# A helical minibinder against a putative nuclease

A phenylalanine on one strand of this putative nuclease lay in the middle of the binding site, with isoleucines nearby and a loop tryptophan toward one side. A 72-residue minibinder covered this surface with its second and third helices. Every structure and outcome described here was computed, and none was measured.

Target sequence: MATTPEGRVKNRLKAMLKKLNVWYYMPQAGPFGRAGIPDLILIVEGRFVGVECKADRRKKPTPLQVTAMQQIEDAGGKCFVVCDYDTQDELERWITDASDTEGSRFST

Starting binder sequence: EDYKERFDEALKEADELSDSEDLDPEAKKAVEQFKKFFDRYLDKADDPKYRILFEWAIEIFKEILAEWEKEQ

In silico complex, binder last:
């Protein structure tokens, strides 16, 4: 697969996550509930985080994606839609704020 | 429900792997995060509200372990 506009958004996001030492995973099609699953899954301090990547602001989440993201948030997780530097910065700040609760710097 | 068994099995495997000295740093990070996730939701494993989140988390964890095994 050649690099697409959405792929460039994903690559930039992955670079930021690596800088922050944040674990992430890009789901492939699975046997269960694959409709609407976000493009990237993070776990930050035990919270399930879904991140949907779009090529730009004109690309909207589908109704299934909106439903999945709401289910994640209703269950105590968090979701983001990342399509540019501003939306990526919002995610970065959220991760940094969540990680600033103790132990993330030197403690095990 | 039946996914509670899968949840418990995944948590048990995460516990066992967190004690392993053979994992590379990225695998250890993933196992730690999944252990925190499973611990966070342990009392909710049978609540249908969380079912899709659990099914995704368990499926992803299994895929990560399978991928790690192949790279070894």
């Amino acid at each position: 697969m050649a690099t697409t506009p959405e792929g460039r958004v994903k690559n930039r996001l992955k670079a930021m996550l690596k800088k922050l030492n944040v674990w992430y995973y890009m789901p492939q099609a699975g046997p269960f509930g694959r409709a609407g699953i976000p493009d990237l899954i993070l776990i930050v301090e035990g919270r399930f985080v879904g991140v949907e990547c779009k090529a730009d602001r004109r690309k909207k989440p589908t109704p299934l994606q909106v439903t999945a993201m709401q289910q994640i948030e209703d269950a105590g997780g968090k979701c983001f839609v990342v399509c540019d530097y501003d939306t990526q910065d919002e995610l970065e700040r959220w991760i940094t704020d969540a990680s600033d609760t103790e132990g993330s710097r030197f403690s095990t | 429900e039946d996914y509670k068994e899968r949840f418990d099995e995944a948590l048990k495997e995460a516990d066992e792997l967190s004690d392993s000295e053979d994992l590379d740093p990225e695998a250890k990070k993933a196992v730690e995060q999944f252990k925190k996730f499973f611990d966070r939701y342990l009392d909710k494993a049978d609540d249908p509200k969380y079912r899709i989140l659990f099914e995704w988390a368990i499926e992803i964890f299994k895929e990560i372990l399978a991928e790690w095994e192949k790279e070894q």

At the start, binder F34 and F37 lay against target I43, with F37 also reaching the central F48. From helix 3, binder L53 and W56 covered target F48 and I72. Each design was compared with the reference, the best design up to that point.

## K49Y and E55R

Together, K49Y and E55R left predicted affinity about level. In helix 3, binder K49 had touched target D74 and hydrogen-bonded to its backbone. Tyrosine kept both interactions and also reached target A75. Position 55 made no lasting contact with either charge. The starting design remained the reference.

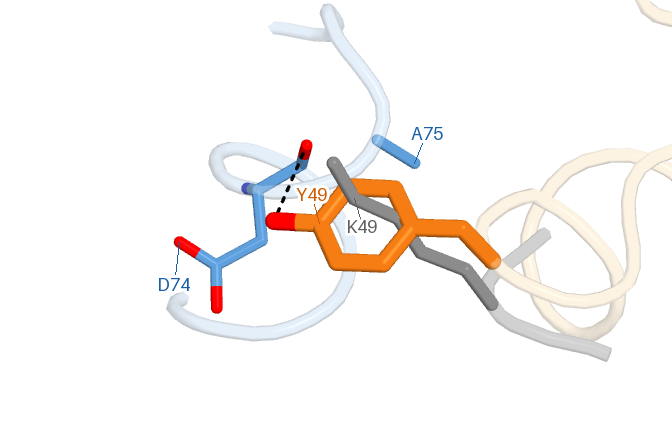
K49Y beside target D74 and A75, with the old side chain gray, the new one orange and target residues blue. Only one of the repeated predictions is pictured each time, with dashes for its possible hydrogen bonds; the description keeps to bonds found in a majority of the models.

## A57Y

Predicted affinity fell with A57Y. The helix 3 alanine had rested against target F48. Tyrosine kept that contact and hydrogen-bonded to the F48 backbone, but binder W56 lost target I37. The larger ring may have disturbed the neighboring fit by more than its hydrogen bond repaid.

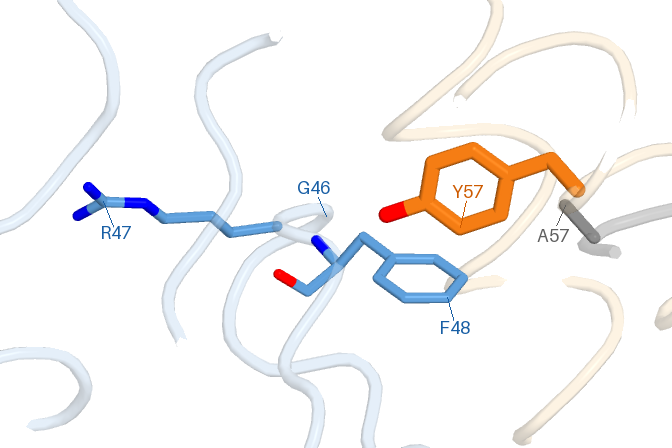
A57Y with target G46, R47 and F48.

## F37Q

F37Q was computed to be strongly unfavorable. The helix 2 phenylalanine had spanned target I43 and F48, and with glutamine the binder could not be placed reliably. A polar amide was probably a poor substitute for a ring between these hydrophobic side chains.

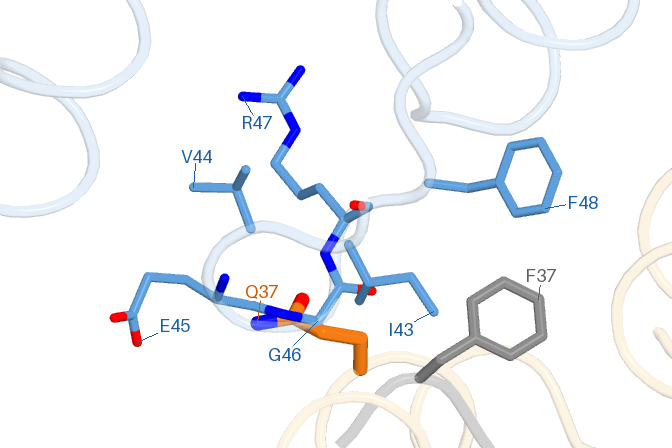
F37Q, laid onto the reference pose, with target I43 through F48.

## I52Y

I52Y made little difference to predicted affinity. In helix 3, isoleucine had touched only target Q71, whereas tyrosine also reached R34 and I72. Binder R40 gained a hydrogen bond to the target E45 backbone, but binder W56 lost target A68 and binder I64 lost target Y25. Gains and losses may have canceled, and the reference stood.

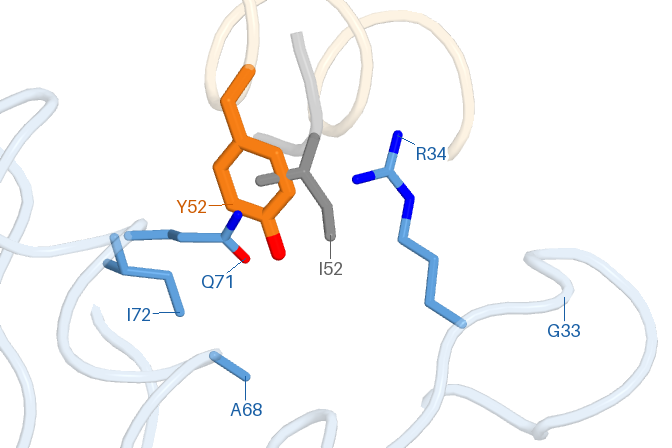
I52Y among target G33, R34, A68, Q71 and I72.

## R40K

The replacement R40K was computed to be roughly neutral. The helix 2 arginine had touched target G46 and R47, placing two positive charges close together. Lysine retained only the G46 contact, so any relief from repulsion may have been offset by lost packing. Arginine stayed.

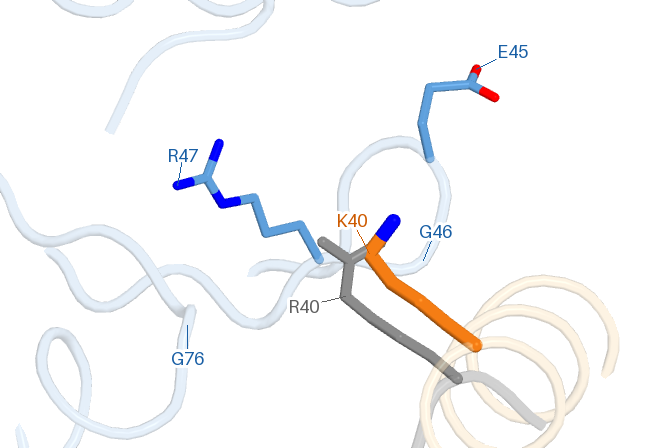
R40K near target E45, G46, R47 and G76.

## A57S

With A57S, predicted affinity held steady. Serine only grazed target F48, where alanine had made firmer contact, and binder R40 gained a hydrogen bond to the target E45 backbone. A small side chain seemed easier to accommodate here than tyrosine, though the reference did not change.

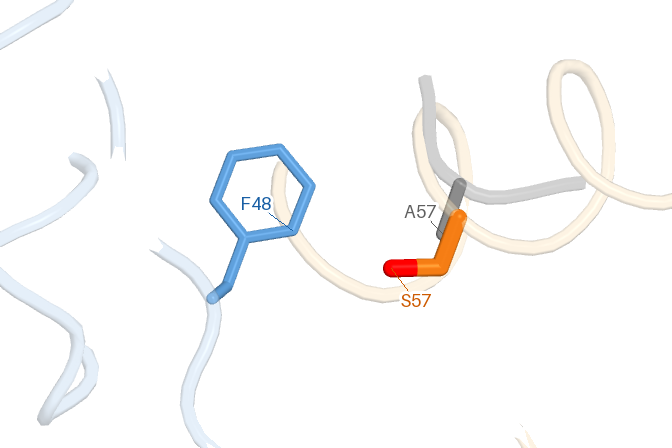
A57S next to target F48.

## Y50A and A57G

Predicted affinity rose when Y50A and A57G were combined. Both helix 3 positions gave up most of their contact, position 50 with target A75 and position 57 with target F48. Meanwhile, binder Y41 in helix 2 gained contacts with target F48 and G76 and a hydrogen bond to the F48 backbone.

Removing bulk may have let Y41 settle against the target, although neither replacement was tested alone. Both were carried forward in the new reference.

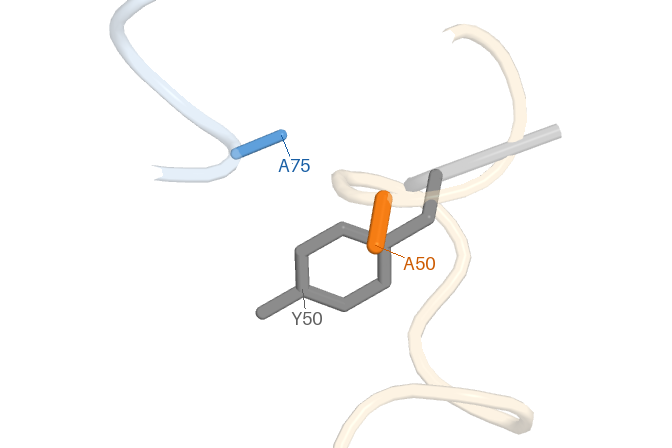
Y50A beside target A75.

## A30L and I64L

The pair A30L and I64L was computed to be unfavorable. Position 30 in helix 2 and position 64 in helix 3 both still touched target W23, but L64 lacked isoleucine's contact with target Y25. Binder K29 lost target N21 and W23, while binder W56 gained target F32 and A35. The fit around W23 may have suffered from either leucine or both.

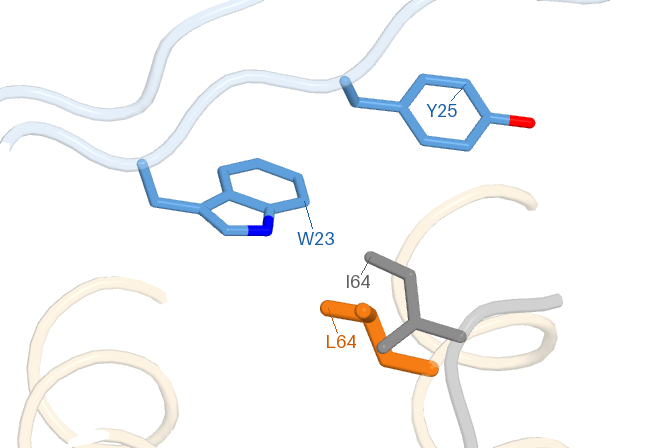
I64L with target W23 and Y25.

## F37N

F37N sent predicted affinity sharply down. Phenylalanine had touched target I43, G46 and F48, while asparagine reached only I43. Binder Q33 also lost its hydrogen bonds to the target E45 and G46 backbone, and binder K36 lost its packing against E45. As with glutamine, an amide apparently could not replace the ring's broad nonpolar surface.

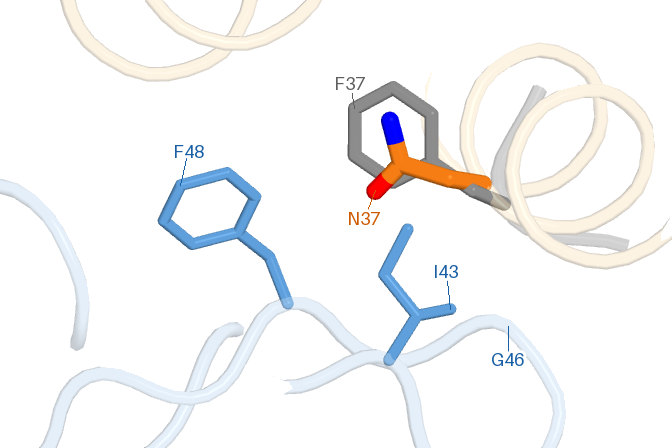
F37N with target I43, G46 and F48.

## E26N

Predicted affinity was essentially unchanged by E26N. This helix 2 position only skimmed target W23, before and after. Its negative charge appeared to matter little at the rim of the interface, and the reference was kept.

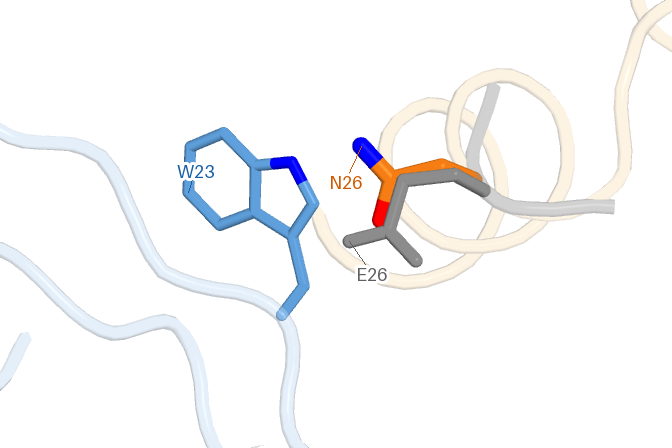
E26N near target W23.

## W56I and I64V

Combining W56I with I64V lowered predicted affinity. In helix 3, tryptophan had hydrogen-bonded to the target G33 backbone and touched R34, I37, F48, A68 and I72. Isoleucine retained only F48. Valine at position 64 kept target W23 but lost Y25, and binder E59 and E63 lost their salt bridges to target R34. The missing indole was a plausible cause, but its share could not be separated from that of I64V.

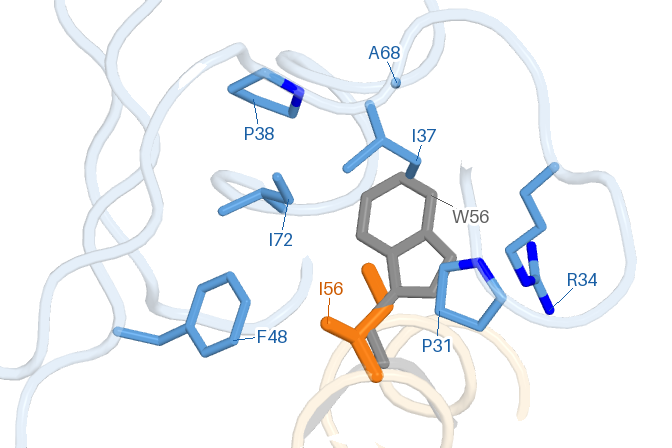
W56I among target P31, R34, I37, P38, F48, A68 and I72.

## K49W

A steep fall in predicted affinity followed K49W. In this reference, lysine only brushed target Q71 and A75. Tryptophan lay against D74 and A75, but binder I52, W56 and E59 lost contact with target Q71, A68 and R34, respectively. The indole may have shifted helix 3. Bulk alone was an incomplete explanation, since tyrosine had been tolerated here, albeit in the starting design and alongside E55R.

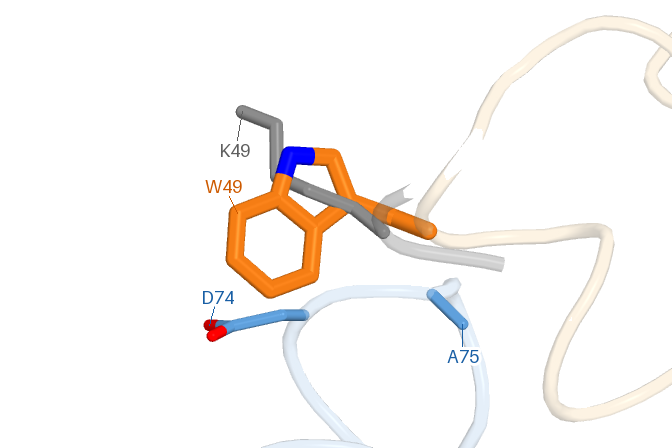
K49W beside target D74 and A75.

## Y41F

Y41F was computed to be unfavorable. The helix 2 tyrosine had touched target R47, F48 and G76 and hydrogen-bonded to the backbone of the latter two. Phenylalanine kept only the G76 contact. Because these side chains differ by just a hydroxyl, that group probably held the ring in place through its backbone bonds.

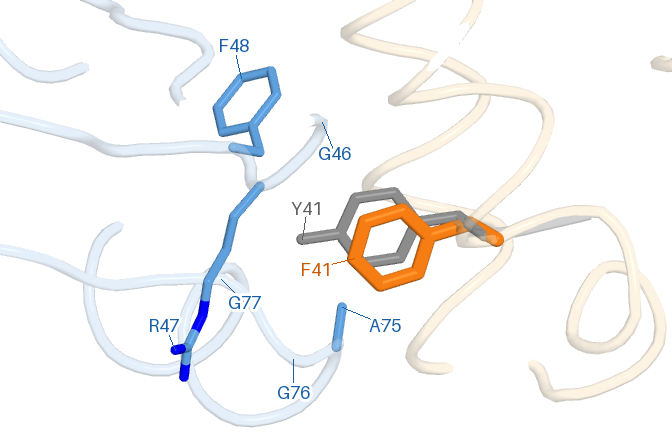
Y41F with target G46 to F48 and A75 to G77.

## K36N

K36N left predicted affinity much as it was. The helix 2 lysine had formed a salt bridge with target E45, whereas asparagine merely grazed G46. Binder Q33 lost its hydrogen bonds to the target backbone but gained contact with target W23, and binder K29 bonded to the target N21 backbone. The salt bridge seemed dispensable amid these rearrangements, though lysine was retained.

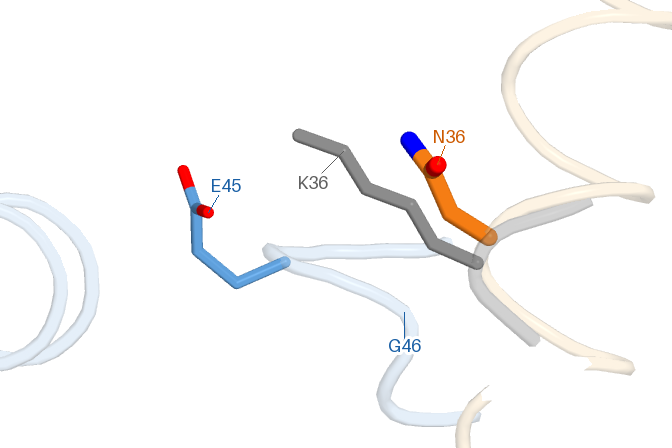
K36N near target E45 and G46.

## F34A

Predicted affinity dropped markedly with F34A. The helix 2 ring had bridged target W23 and I43, and alanine held neither. Binder Q33 lost its hydrogen bonds to the target backbone and binder F37 lost target G46, although binder W56 gained target P38. A methyl group probably left too much of this hydrophobic patch uncovered.

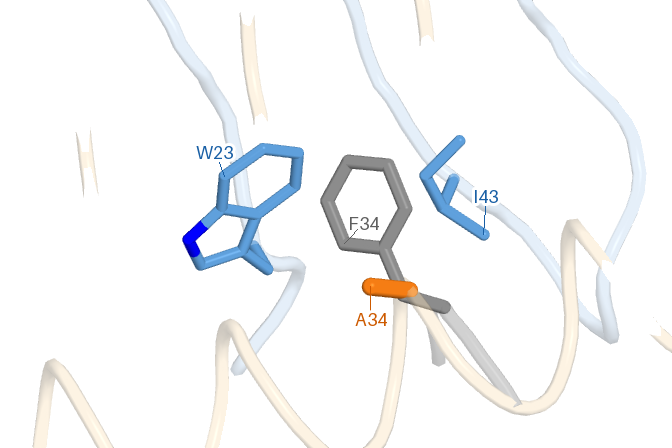
F34A with target W23 and I43.

## E59D

The replacement E59D was computed to be favorable. In helix 3, glutamate had both lain against target R34 and formed a salt bridge with it. Aspartate kept the bridge without the packing. A shorter side chain may pay less to be held still, but the contacts alone did not explain the gain. This design became the reference.

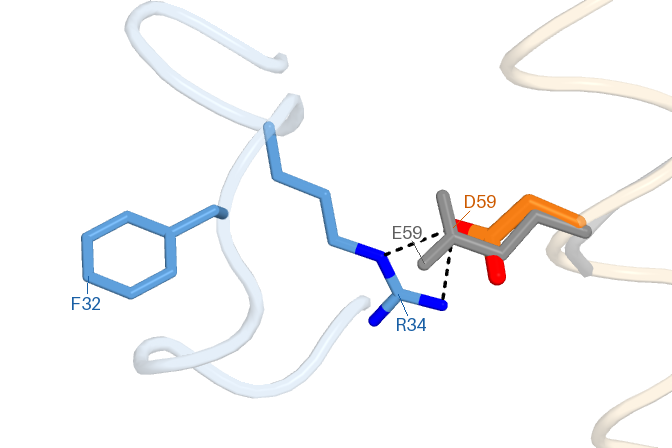
E59D with target F32 and R34.

## A30Q

A30Q produced a large fall in predicted affinity. Glutamine touched target W23 as alanine had, but binder K29 lost W23 and binder I64 lost target Y25. The same contacts had disappeared in the design containing A30L, suggesting that a longer side chain here crowded the tryptophan and unsettled its neighbors.

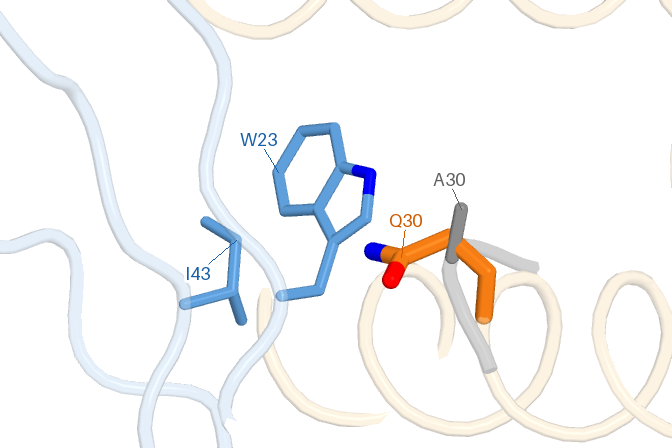
A30Q beside target W23 and I43.

## E26D

E26D was computed to be about neutral. Glutamate had made glancing contact with target N21 and W23, and aspartate did so only with W23. Like the asparagine result, this suggested a permissive edge position. The reference stayed the same.

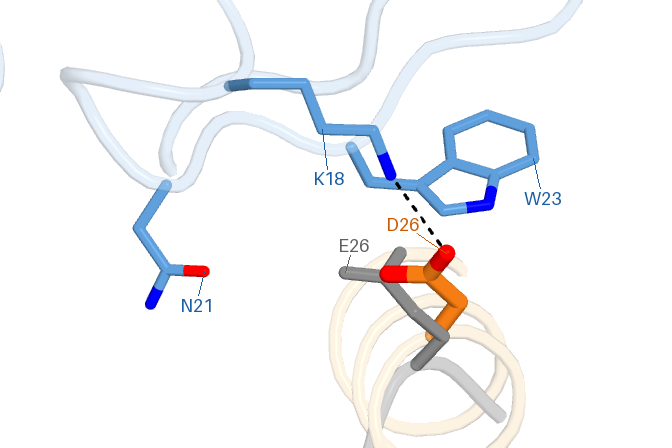
E26D near target K18, N21 and W23.

## F34P and I64P

Predicted affinity fell steeply with F34P and I64P together. P34 still touched target W23 and I43, while P64 kept W23 but lost Y25. Binder K29 and A30 no longer lay against W23, although the A30 backbone hydrogen-bonded to it, and binder Y41 lost its packing with target G76. Proline lacks the amide hydrogen that a helix uses, so either replacement may have distorted its helix.

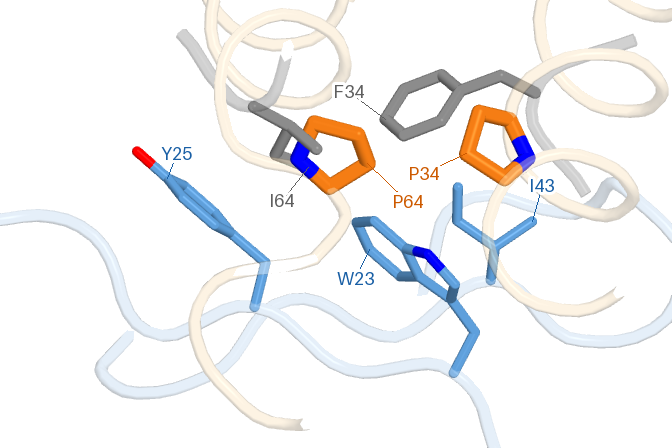
F34P and I64P with target W23, Y25 and I43.

## What the target wants from a binder

The best design carried Y50A, A57G and E59D. Its predicted affinity exceeded that of the starting design, and its interface was modelled with confidence.

Final binder sequence: EDYKERFDEALKEADELSDSEDLDPEAKKAVEQFKKFFDRYLDKADDPKARILFEWGIDIFKEILAEWEKEQ

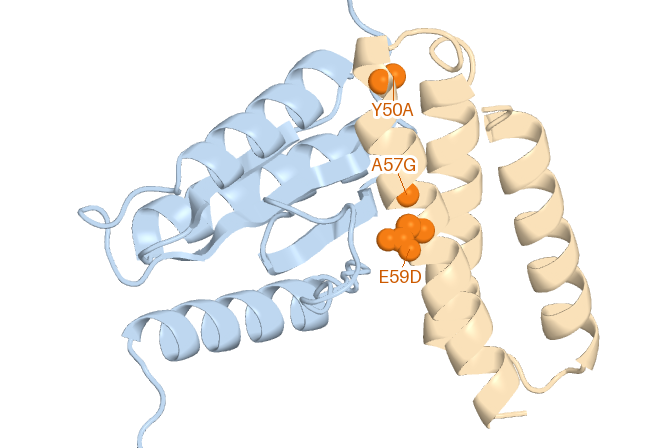
The final complex, with the target pale blue, the binder pale orange and side chains that differ from the start as orange spheres.

The predictions favored large hydrophobic rings at binder positions 34 and 37, covering target W23, I43 and F48, and a tyrosine at 41 whose hydroxyl could reach the target backbone. On helix 3, they supported keeping W56 in its pocket and I64 across target W23 and Y25, although both were replaced only in pairs. Binder L53 and I60 added hydrophobic contact but were never varied.

Around this core, the predictions favored small side chains: alanine at binder position 30, and alanine at 50 together with glycine at 57. Opposite target R34, aspartate at 59 was preferred to glutamate. Binder positions 26, 36, 40 and 52 tolerated the replacements tried.

The computed results argued against polar amides at 37, truncation at 34, longer side chains at 30, tyrosine at 57, tryptophan at 49 and the pair of helical prolines. Added contact at one position was not enough, and the designs with higher predicted affinity were ones that shortened side chains while leaving the aromatic core intact.